Target: PROP1-like PPR domain-containing protein from Selaginella moellendorffii

Target sequence: MIQAYARSSQLHRALRMLARMLLEGVEATEATVTALLTGCGFGGEVDEARKHFLRMEDDFGVRPSLTHFHCLVDALGRGKKLDEAEELVETMPYLPDKVSWVSLLAACRMHGDGGRAKRAASRILELDSQNTAASILLEESTRVSAC

Starting minibinder sequence: SLTEDLIMLHKKLKRQSRSPEVNRLIDELLRLLERLARVQRRGHSHDNDREERRIFRQIKAVVARLMAAVARAPMPRRLRRDLMAALTITEIMA

The two are predicted to dock like this:
């Protein structure tokens, strides 16, 4: 109920904005694909989301961005295609980021996939650990200079 | 409203198309969108909400046929993108 209200209101405003941009001659193709993928994901139309993602370059001339991969991961997660969502995060032509793993983790918790949730959480911690390691190295460099 | 903006948008894009099949389908879509706008102006009631849902189903069917026609019709690349974008917005609304 609450999710349906939020989806409907936000999506309607986005669609009005897109229609007005097109009326004014402003290029809105990437934003239109983003709205389509988001709308299909919320509607439970995972097959439609996948179809449009695979055809977006041919249909709209839009090369998939990291944002579009995030949309598809979210759509797959909502549709309980958790193995496909995890594979997508691991094989997409972008370095997996915290947003991607958090989206997968949320879907795993939603659908009760504890094993996959642990893997996603481990990947998130690895990303945080890399940042922590970088901070330690910077701190050590500062100490050496002070000596 | 979104419906009225889409009517204006599809009219604008129809003027740029030289495909008889695409133009015929855009006219069919415009008739449905104009009916939808009238129903939406009447406000909510059992009869109006039922009519709106019927129109949405018809719009979805026409949009699917129109997307296919746009994909195969010869036209400038910019017009094809704009038509597909307009049809996508219309599909999501319905």
């Amino acid at each position: 109920m609450i999710q349906a209200y939020a989806r409907s209101s936000q999506l309607h405003r986005a669609l009005r904005m897109l229609a007005r941009m097109l009326l004014e001659g402003v290029e809105a193709t990437e934003a239109t694909v983003t709205a389509l993928l988001t709308g299909c994901g919320f509607g439970g139309e995972v097959d439609e989301a996948r179809k449009h993602f695979l055809r977006m370059e041919d249909d709209f001339g839009v090369r998939p961005s990291l944002t579009h991969f995030h949309c598809l991961v979210d759509a797959l997660g909502r549709g309980k295609k958790l193995d496909e969502a995890e594979e997508l995060v691991e094989t997409m032509p972008y370095l997996p980021d915290k947003v991607s793993w958090v989206s997968l983790l949320a879907a795993c918790r939603m659908h009760g996939d504890g094993g996959r949730a642990k893997r996603a959480a481990s990947r998130i911690l690895e990303l945080d650990s890399q940042n922590t390691a970088a901070s330690i190295l910077l701190e050590e460099s500062t100490r050496v200079s002070a000596c | 409203s979104l419906t009225e903006d889409l009517i204006m948008l599809h009219k604008k894009l129809k003027r740029q198309s030289r495909s008889p099949e695409v133009n015929r389908l855009i006219d069919e879509l415009l008739r449905l969108l104009e009916r939808l706008a009238r129903v939406q102006r009447r406000g909510h009631s059992h009869d109006n909400d039922r009519e709106e849902r019927r129109i949405f189903r018809q719009i979805k069917a026409v949009v699917a046929r129109l997307m296919a026609a746009v994909a195969r019709a010869p036209m400038p690349r910019r017009l094809r993108r704009d038509l597909m974008a307009a049809l996508t917005i219309t599909e999501i609304m319905a």

All structures, and the effect of each mutation on binding, were computed rather than measured.

## Variant 1: Ile92Val

Ile92, in binder helix 4, lay against target Leu11, Leu15 and Leu36. Shortening it to valine left predicted binding about the same. Valine kept the first two contacts and exchanged Leu36 for target His52, suggesting that isoleucine's extra carbon was dispensable.

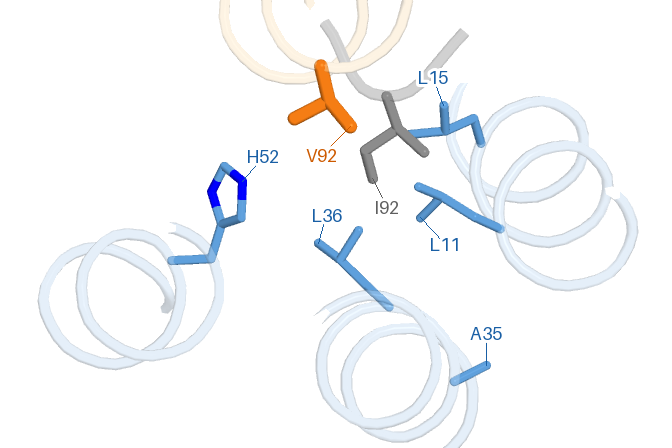
Ile92Val, with the old side chain in gray, the new one in orange, and target Leu11, Leu15, Ala35, Leu36 and His52 in blue. These views use one predicted model apiece and draw its polar contacts as dashes; some don't hold up in repeat predictions, and the text doesn't count them.

## Variant 2: Leu2Ile and Arg78Met

Leu2, in binder helix 1, contacted target His12, Leu15 and Arg16, while Arg78 in helix 4 hydrogen-bonded to the backbone of target Gly25. The predicted effect of the pair was neutral. Ile2 retained the same partners, Met78 made no stable contact, and binder Ile89 reached target Ala19. The Gly25 bond appeared inessential.

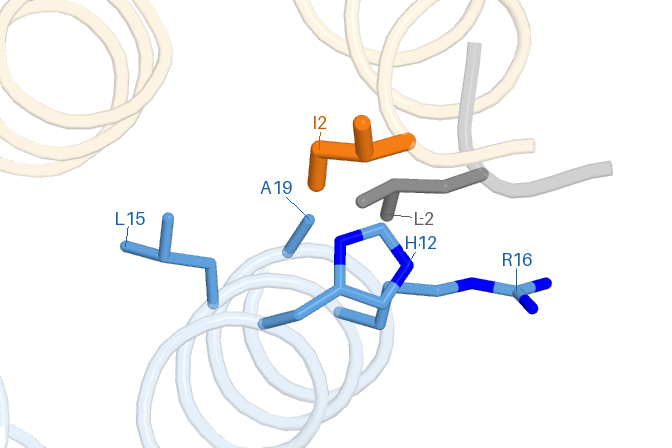
Leu2Ile beside target His12, Leu15, Arg16 and Ala19.

## Variant 3: Asp5Ser

Asp5, in binder helix 1, formed salt bridges with target Arg16 and Arg20. Serine was expected to preserve affinity. It only grazed target Ala19 and Leu23, so the bridges may have contributed little, as is common when water competes for charged groups.

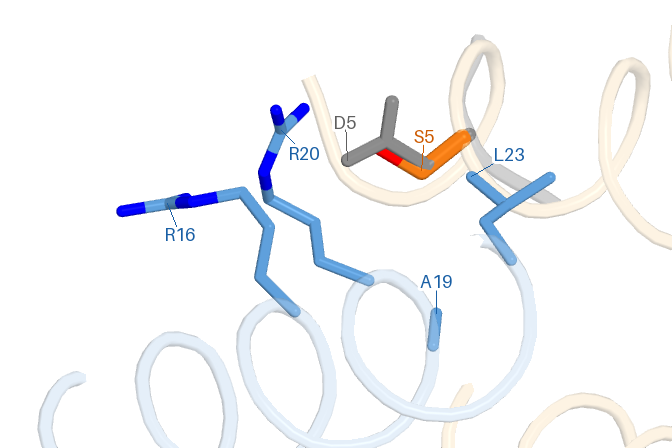
Asp5Ser with target Arg16, Ala19, Arg20 and Leu23.

## Variant 4: Leu2Tyr and Ala85Thr

Binder Leu2 rested on target His12, Leu15 and Arg16, and Ala85 in helix 4 on target Leu22 and Thr32. Together, the mutations were predicted to weaken binding greatly. The binder could no longer be placed with confidence. Either larger side chain might have crowded the interface, but their effects were not separated.

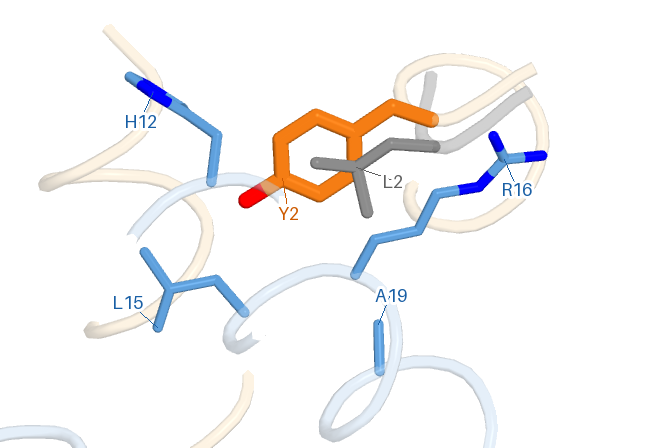
Leu2Tyr near target His12, Leu15, Arg16 and Ala19.

## Variant 5: Arg81Ile and Ile92Leu

In binder helix 4, Arg81 lightly touched target Glu27, Thr29 and Phe60, and Ile92 met target Leu11, Leu15 and Leu36. Predicted affinity hardly moved. Ile81 settled against target Phe60, and Leu92 against Leu15, Cys40 and Glu48. Rearranging hydrophobic contacts this way apparently offered no net benefit.

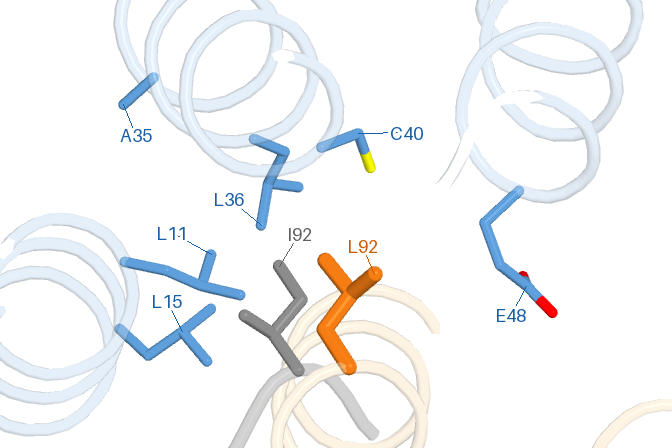
Ile92Leu among target Leu11, Leu15, Leu36, Cys40 and Glu48.

## Variant 6: Asp82Ile

Asp82, in binder helix 4, made glancing contact with target Leu22. Isoleucine had a neutral predicted effect. Although hydrophobic, it engaged Leu22 no more closely, which may explain the result. Binder Arg78 gained a salt bridge to target Glu27 without evident advantage.

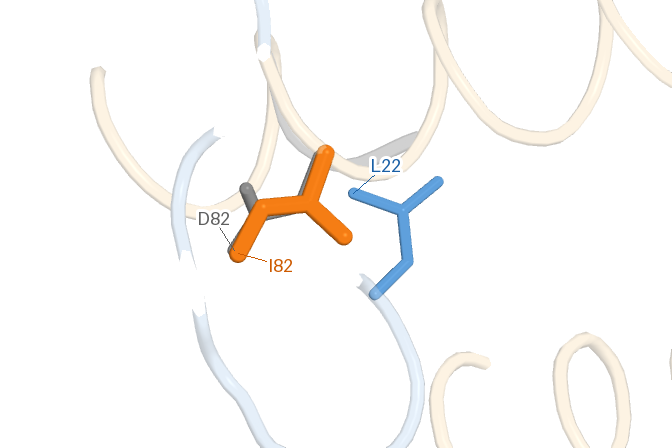
Asp82Ile next to target Leu22.

## Variant 7: Ile92Ala

The starting design was still the running best, with its Ile92 against target Leu11, Leu15 and Leu36. Truncation to alanine was predicted to strengthen binding, and this variant became the running best.

Ala92 touched only Leu15, while binder Arg78 paired with target Glu27 and binder Ile89 reached target Ala19. Both additions had also appeared in neutral variants, making them an incomplete explanation. Alanine, unlike valine or leucine, may have been small enough to let helix 4 seat more comfortably.

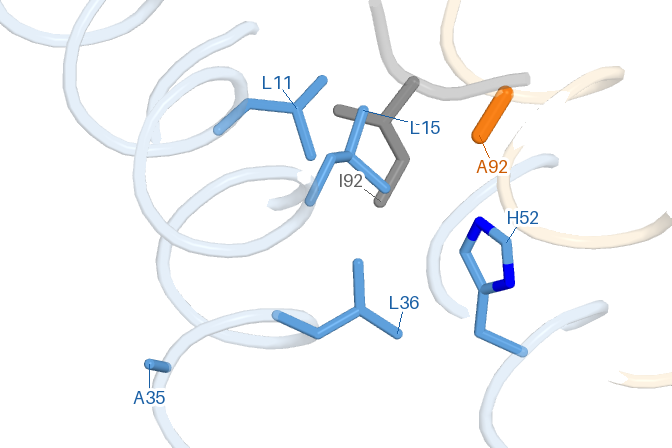
Ile92Ala with target Leu11, Leu15, Ala35, Leu36 and His52.

## Variant 8: Asp49Glu

Asp49, in binder helix 3, had no stable contact with the target. No change in affinity was expected from glutamate. It kept the negative charge and likewise found no partner, consistent with a position outside the interface.

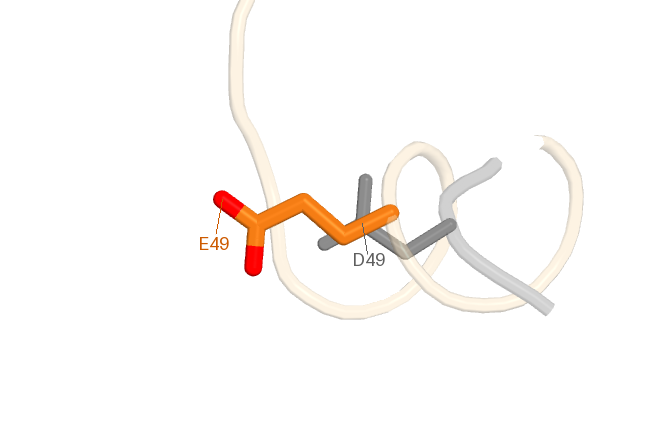
Asp49Glu, with no target residue close enough to be drawn.

## Variant 9: Asp82Asn and Thr88Gln

In helix 4 of the running best, Asp82 brushed target Leu22, and Thr88 hydrogen-bonded to target Arg55 and Asp59. The predicted effect was strongly negative.

Gln88 lay against target Phe60 without those hydrogen bonds. Elsewhere, binder Lys12 lost its bond to the target Leu22 backbone, and binder Arg78 its bridge to Glu27. Because position 82 had earlier tolerated isoleucine, the longer side chain at 88 seemed the likelier cause, although it was not tested alone.

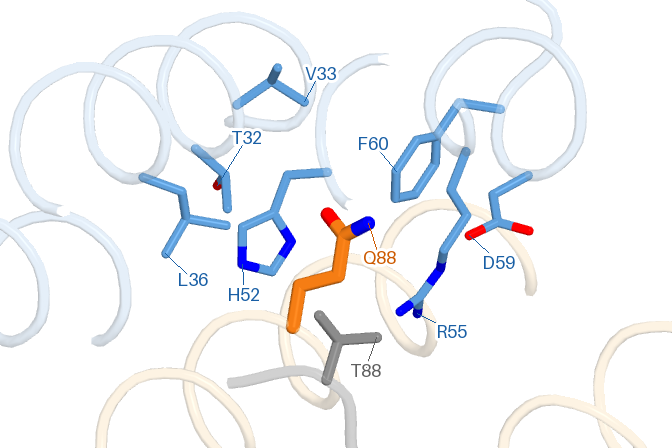
Thr88Gln amid target Leu36, His52, Arg55, Asp59 and Phe60.

## Variant 10: Leu9Arg

Leu9, in binder helix 1, nestled against target Leu22 and Leu23. Arginine was expected to reduce affinity sharply. No reliable bound arrangement emerged, plausibly because these leucines could not compensate for burying a long, charged side chain.

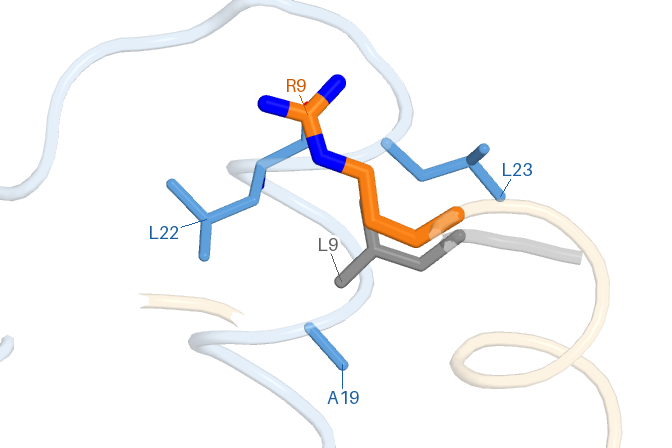
Leu9Arg beside target Ala19, Leu22 and Leu23.

## Variant 11: Lys12Thr and Met67Leu

Lys12, in binder helix 1, hydrogen-bonded to the backbone of target Leu22 and Leu23, while Met67 in helix 3 skimmed target Arg55. This combination was predicted to weaken binding.

Thr12 only brushed Leu23, and Leu67 had no persistent contact. Threonine was probably too short to reach the carbonyls at the end of the target helix, which suit lysine's positive tip, but Met67Leu could also have contributed.

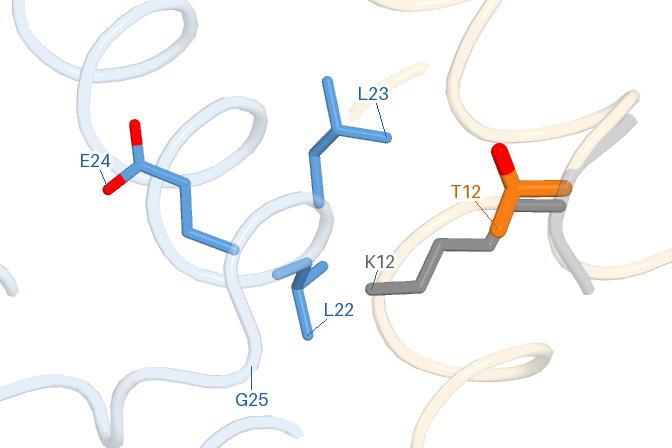
Lys12Thr with target Leu22, Leu23, Glu24 and Gly25.

## Variant 12: Met67Phe and Met84Arg

Binder Met67 made marginal contact with target Arg55, as did Met84 in helix 4 with both Arg55 and Asp59. The mutations were expected to enhance affinity and joined Ile92Ala in the running best.

Phe67 leaned on Arg55, Arg84 formed a salt bridge with Asp59, and binder Glu91 gained one with Arg55. Aromatic packing against arginine and the new charge pairs may have outweighed repulsion between Arg84 and nearby Arg55. Neither mutation could be credited individually.

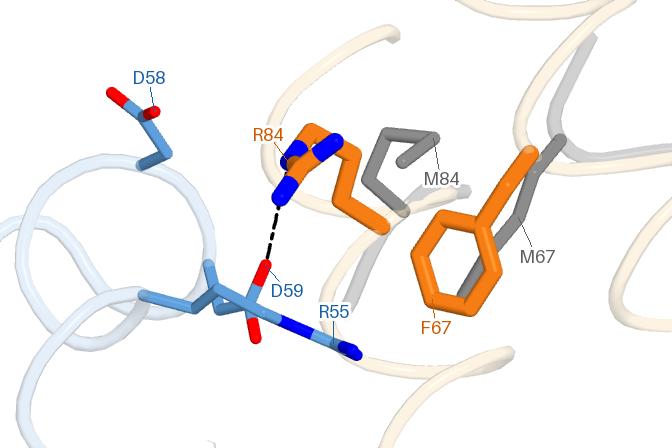
Met84Arg and Met67Phe near target Arg55, Asp58 and Asp59.

## Variant 13: Arg81Gln

Binder Arg81 now formed a salt bridge with target Glu27 and rested against Asp59. With glutamine, predicted binding was essentially unchanged. Gln81 contacted target Asp59 and Phe60, perhaps offsetting the lost bridge.

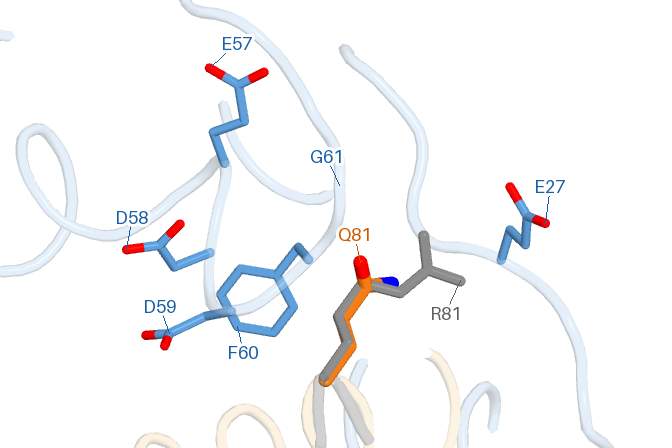
Arg81Gln alongside target Glu27, Asp59, Phe60 and Gly61.

## Variant 14: Ala85Gly

Binder Ala85 sat against target Leu22 and Phe60. The predicted effect of removing its methyl group was positive, so glycine was carried into the running best.

Gly85 only grazed target Leu22, Asp59 and Phe60. Binder Ile89 gained contact with Phe60, while binder Arg81 lost its packing against Asp59. Glycine usually destabilizes helices, but here the freed space may have let Phe60 meet the larger hydrophobic surface of Ile89.

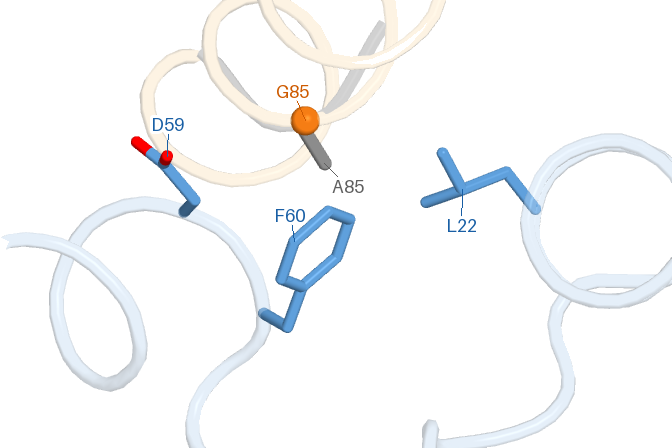
Ala85Gly with target Leu22, Asp59 and Phe60.

## Variant 15: Met93Arg

Met93, in binder helix 4, scarcely reached target Leu15. Arginine was predicted neither to strengthen nor to weaken binding. Its contact with Leu15 was equally faint, suggesting a peripheral site where a charge could remain in water.

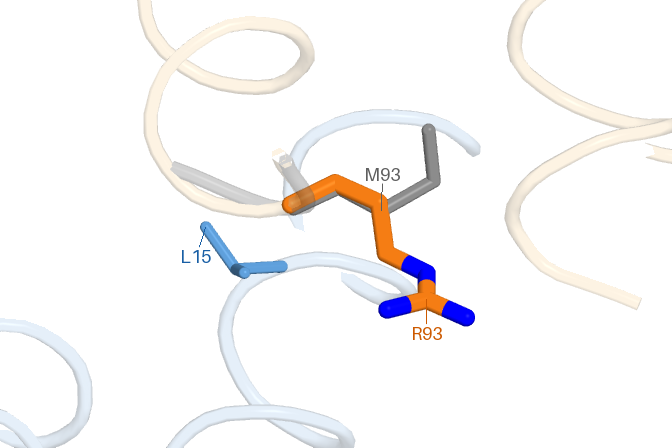
Met93Arg near target Leu15.

## Variant 16: Leu6Ile and Ala86His

Leu6 in binder helix 1 lightly touched target Ala19, and Ala86 in helix 4 did the same with target Leu22. Reduced affinity was expected for the pair.

Ile6 made no stable contact, and His86 still only brushed Leu22. Despite some new packing elsewhere, binder Lys12 lost its bond to the target Leu23 backbone, and binder Arg81 and Asp82 lost packing against Gly61 and Leu22, respectively. Histidine's bulk or isoleucine's branching may have nudged the helices out of place.

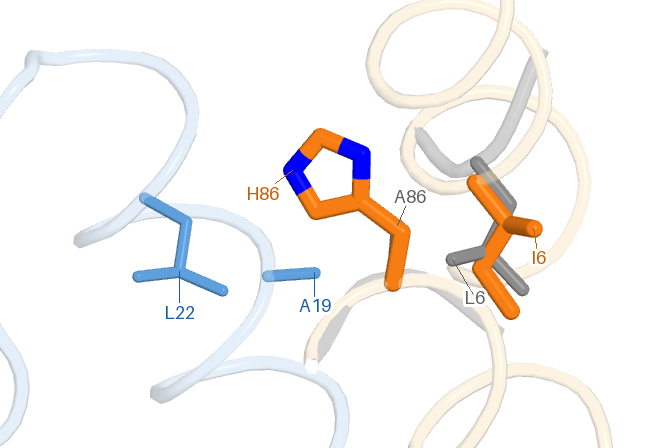
Ala86His and Leu6Ile beside target Ala19 and Leu22.

## Variant 17: Arg78Tyr

Binder Arg78 formed a salt bridge with Glu27 in a target loop. Tyrosine was predicted to weaken binding severely, and the binder's placement became uncertain. Methionine had been tolerated in variant 2, so charge loss alone was a doubtful explanation. The ring may have fitted poorly, or the bridge may have mattered more in this later design.

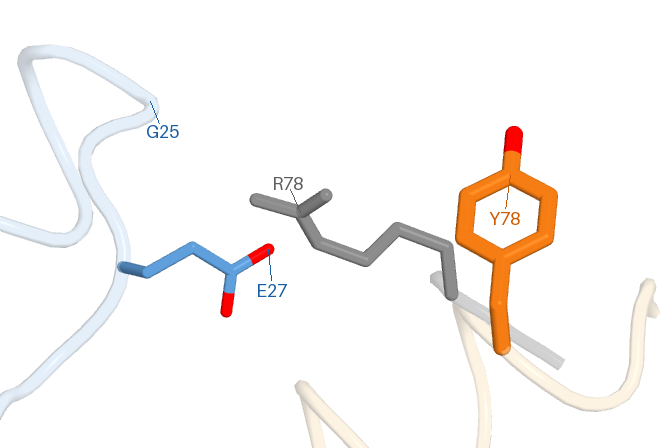
Arg78Tyr laid onto the earlier design's pose, with target Gly25 and Glu27.

## Final design

The overall best was variant 14, combining Met67Phe, Met84Arg, Ala85Gly and Ile92Ala. It had a confidently modelled interface and was predicted to bind far more strongly than the starting design.

Final sequence: SLTEDLIMLHKKLKRQSRSPEVNRLIDELLRLLERLARVQRRGHSHDNDREERRIFRQIKAVVARLFAAVARAPMPRRLRRDLRGALTITEAMA

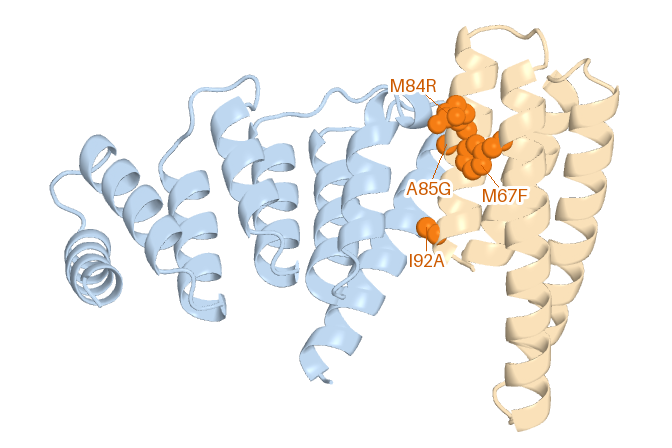
The final complex, with the target in pale blue, the binder in pale orange and the mutated side chains as orange spheres.

## What the predictions favored

The predictions favored a hydrophobic center. Binder Leu2, Met8, Leu9 and Ile89 together covered target Leu15, Leu18, Ala19, Leu22, Leu23 and Phe60. Beside them, very small residues were preferred: glycine at binder position 85 and alanine at 92.

Around this center, the favored design matched the target's polar groups. Binder Lys12 offered a long hydrogen-bond donor to the Leu22 and Leu23 backbone, and binder Thr88 a compact hydroxyl to Arg55 and Asp59. An aromatic residue at binder position 67 and arginine at 84 helped as a pair. Binder Glu91 complemented target Lys51 and Arg55, and binder Arg78 complemented Glu27. Binder positions 5, 49, 81 and 93 tolerated the substitutions tried, so not every salt bridge appeared necessary.

The predictions argued most directly against arginine at binder position 9 and tyrosine at 78. With less certainty, since these mutations came in pairs, they also disfavored added bulk at 2, 85 or 86, a longer side chain at 88 and a shorter one at 12.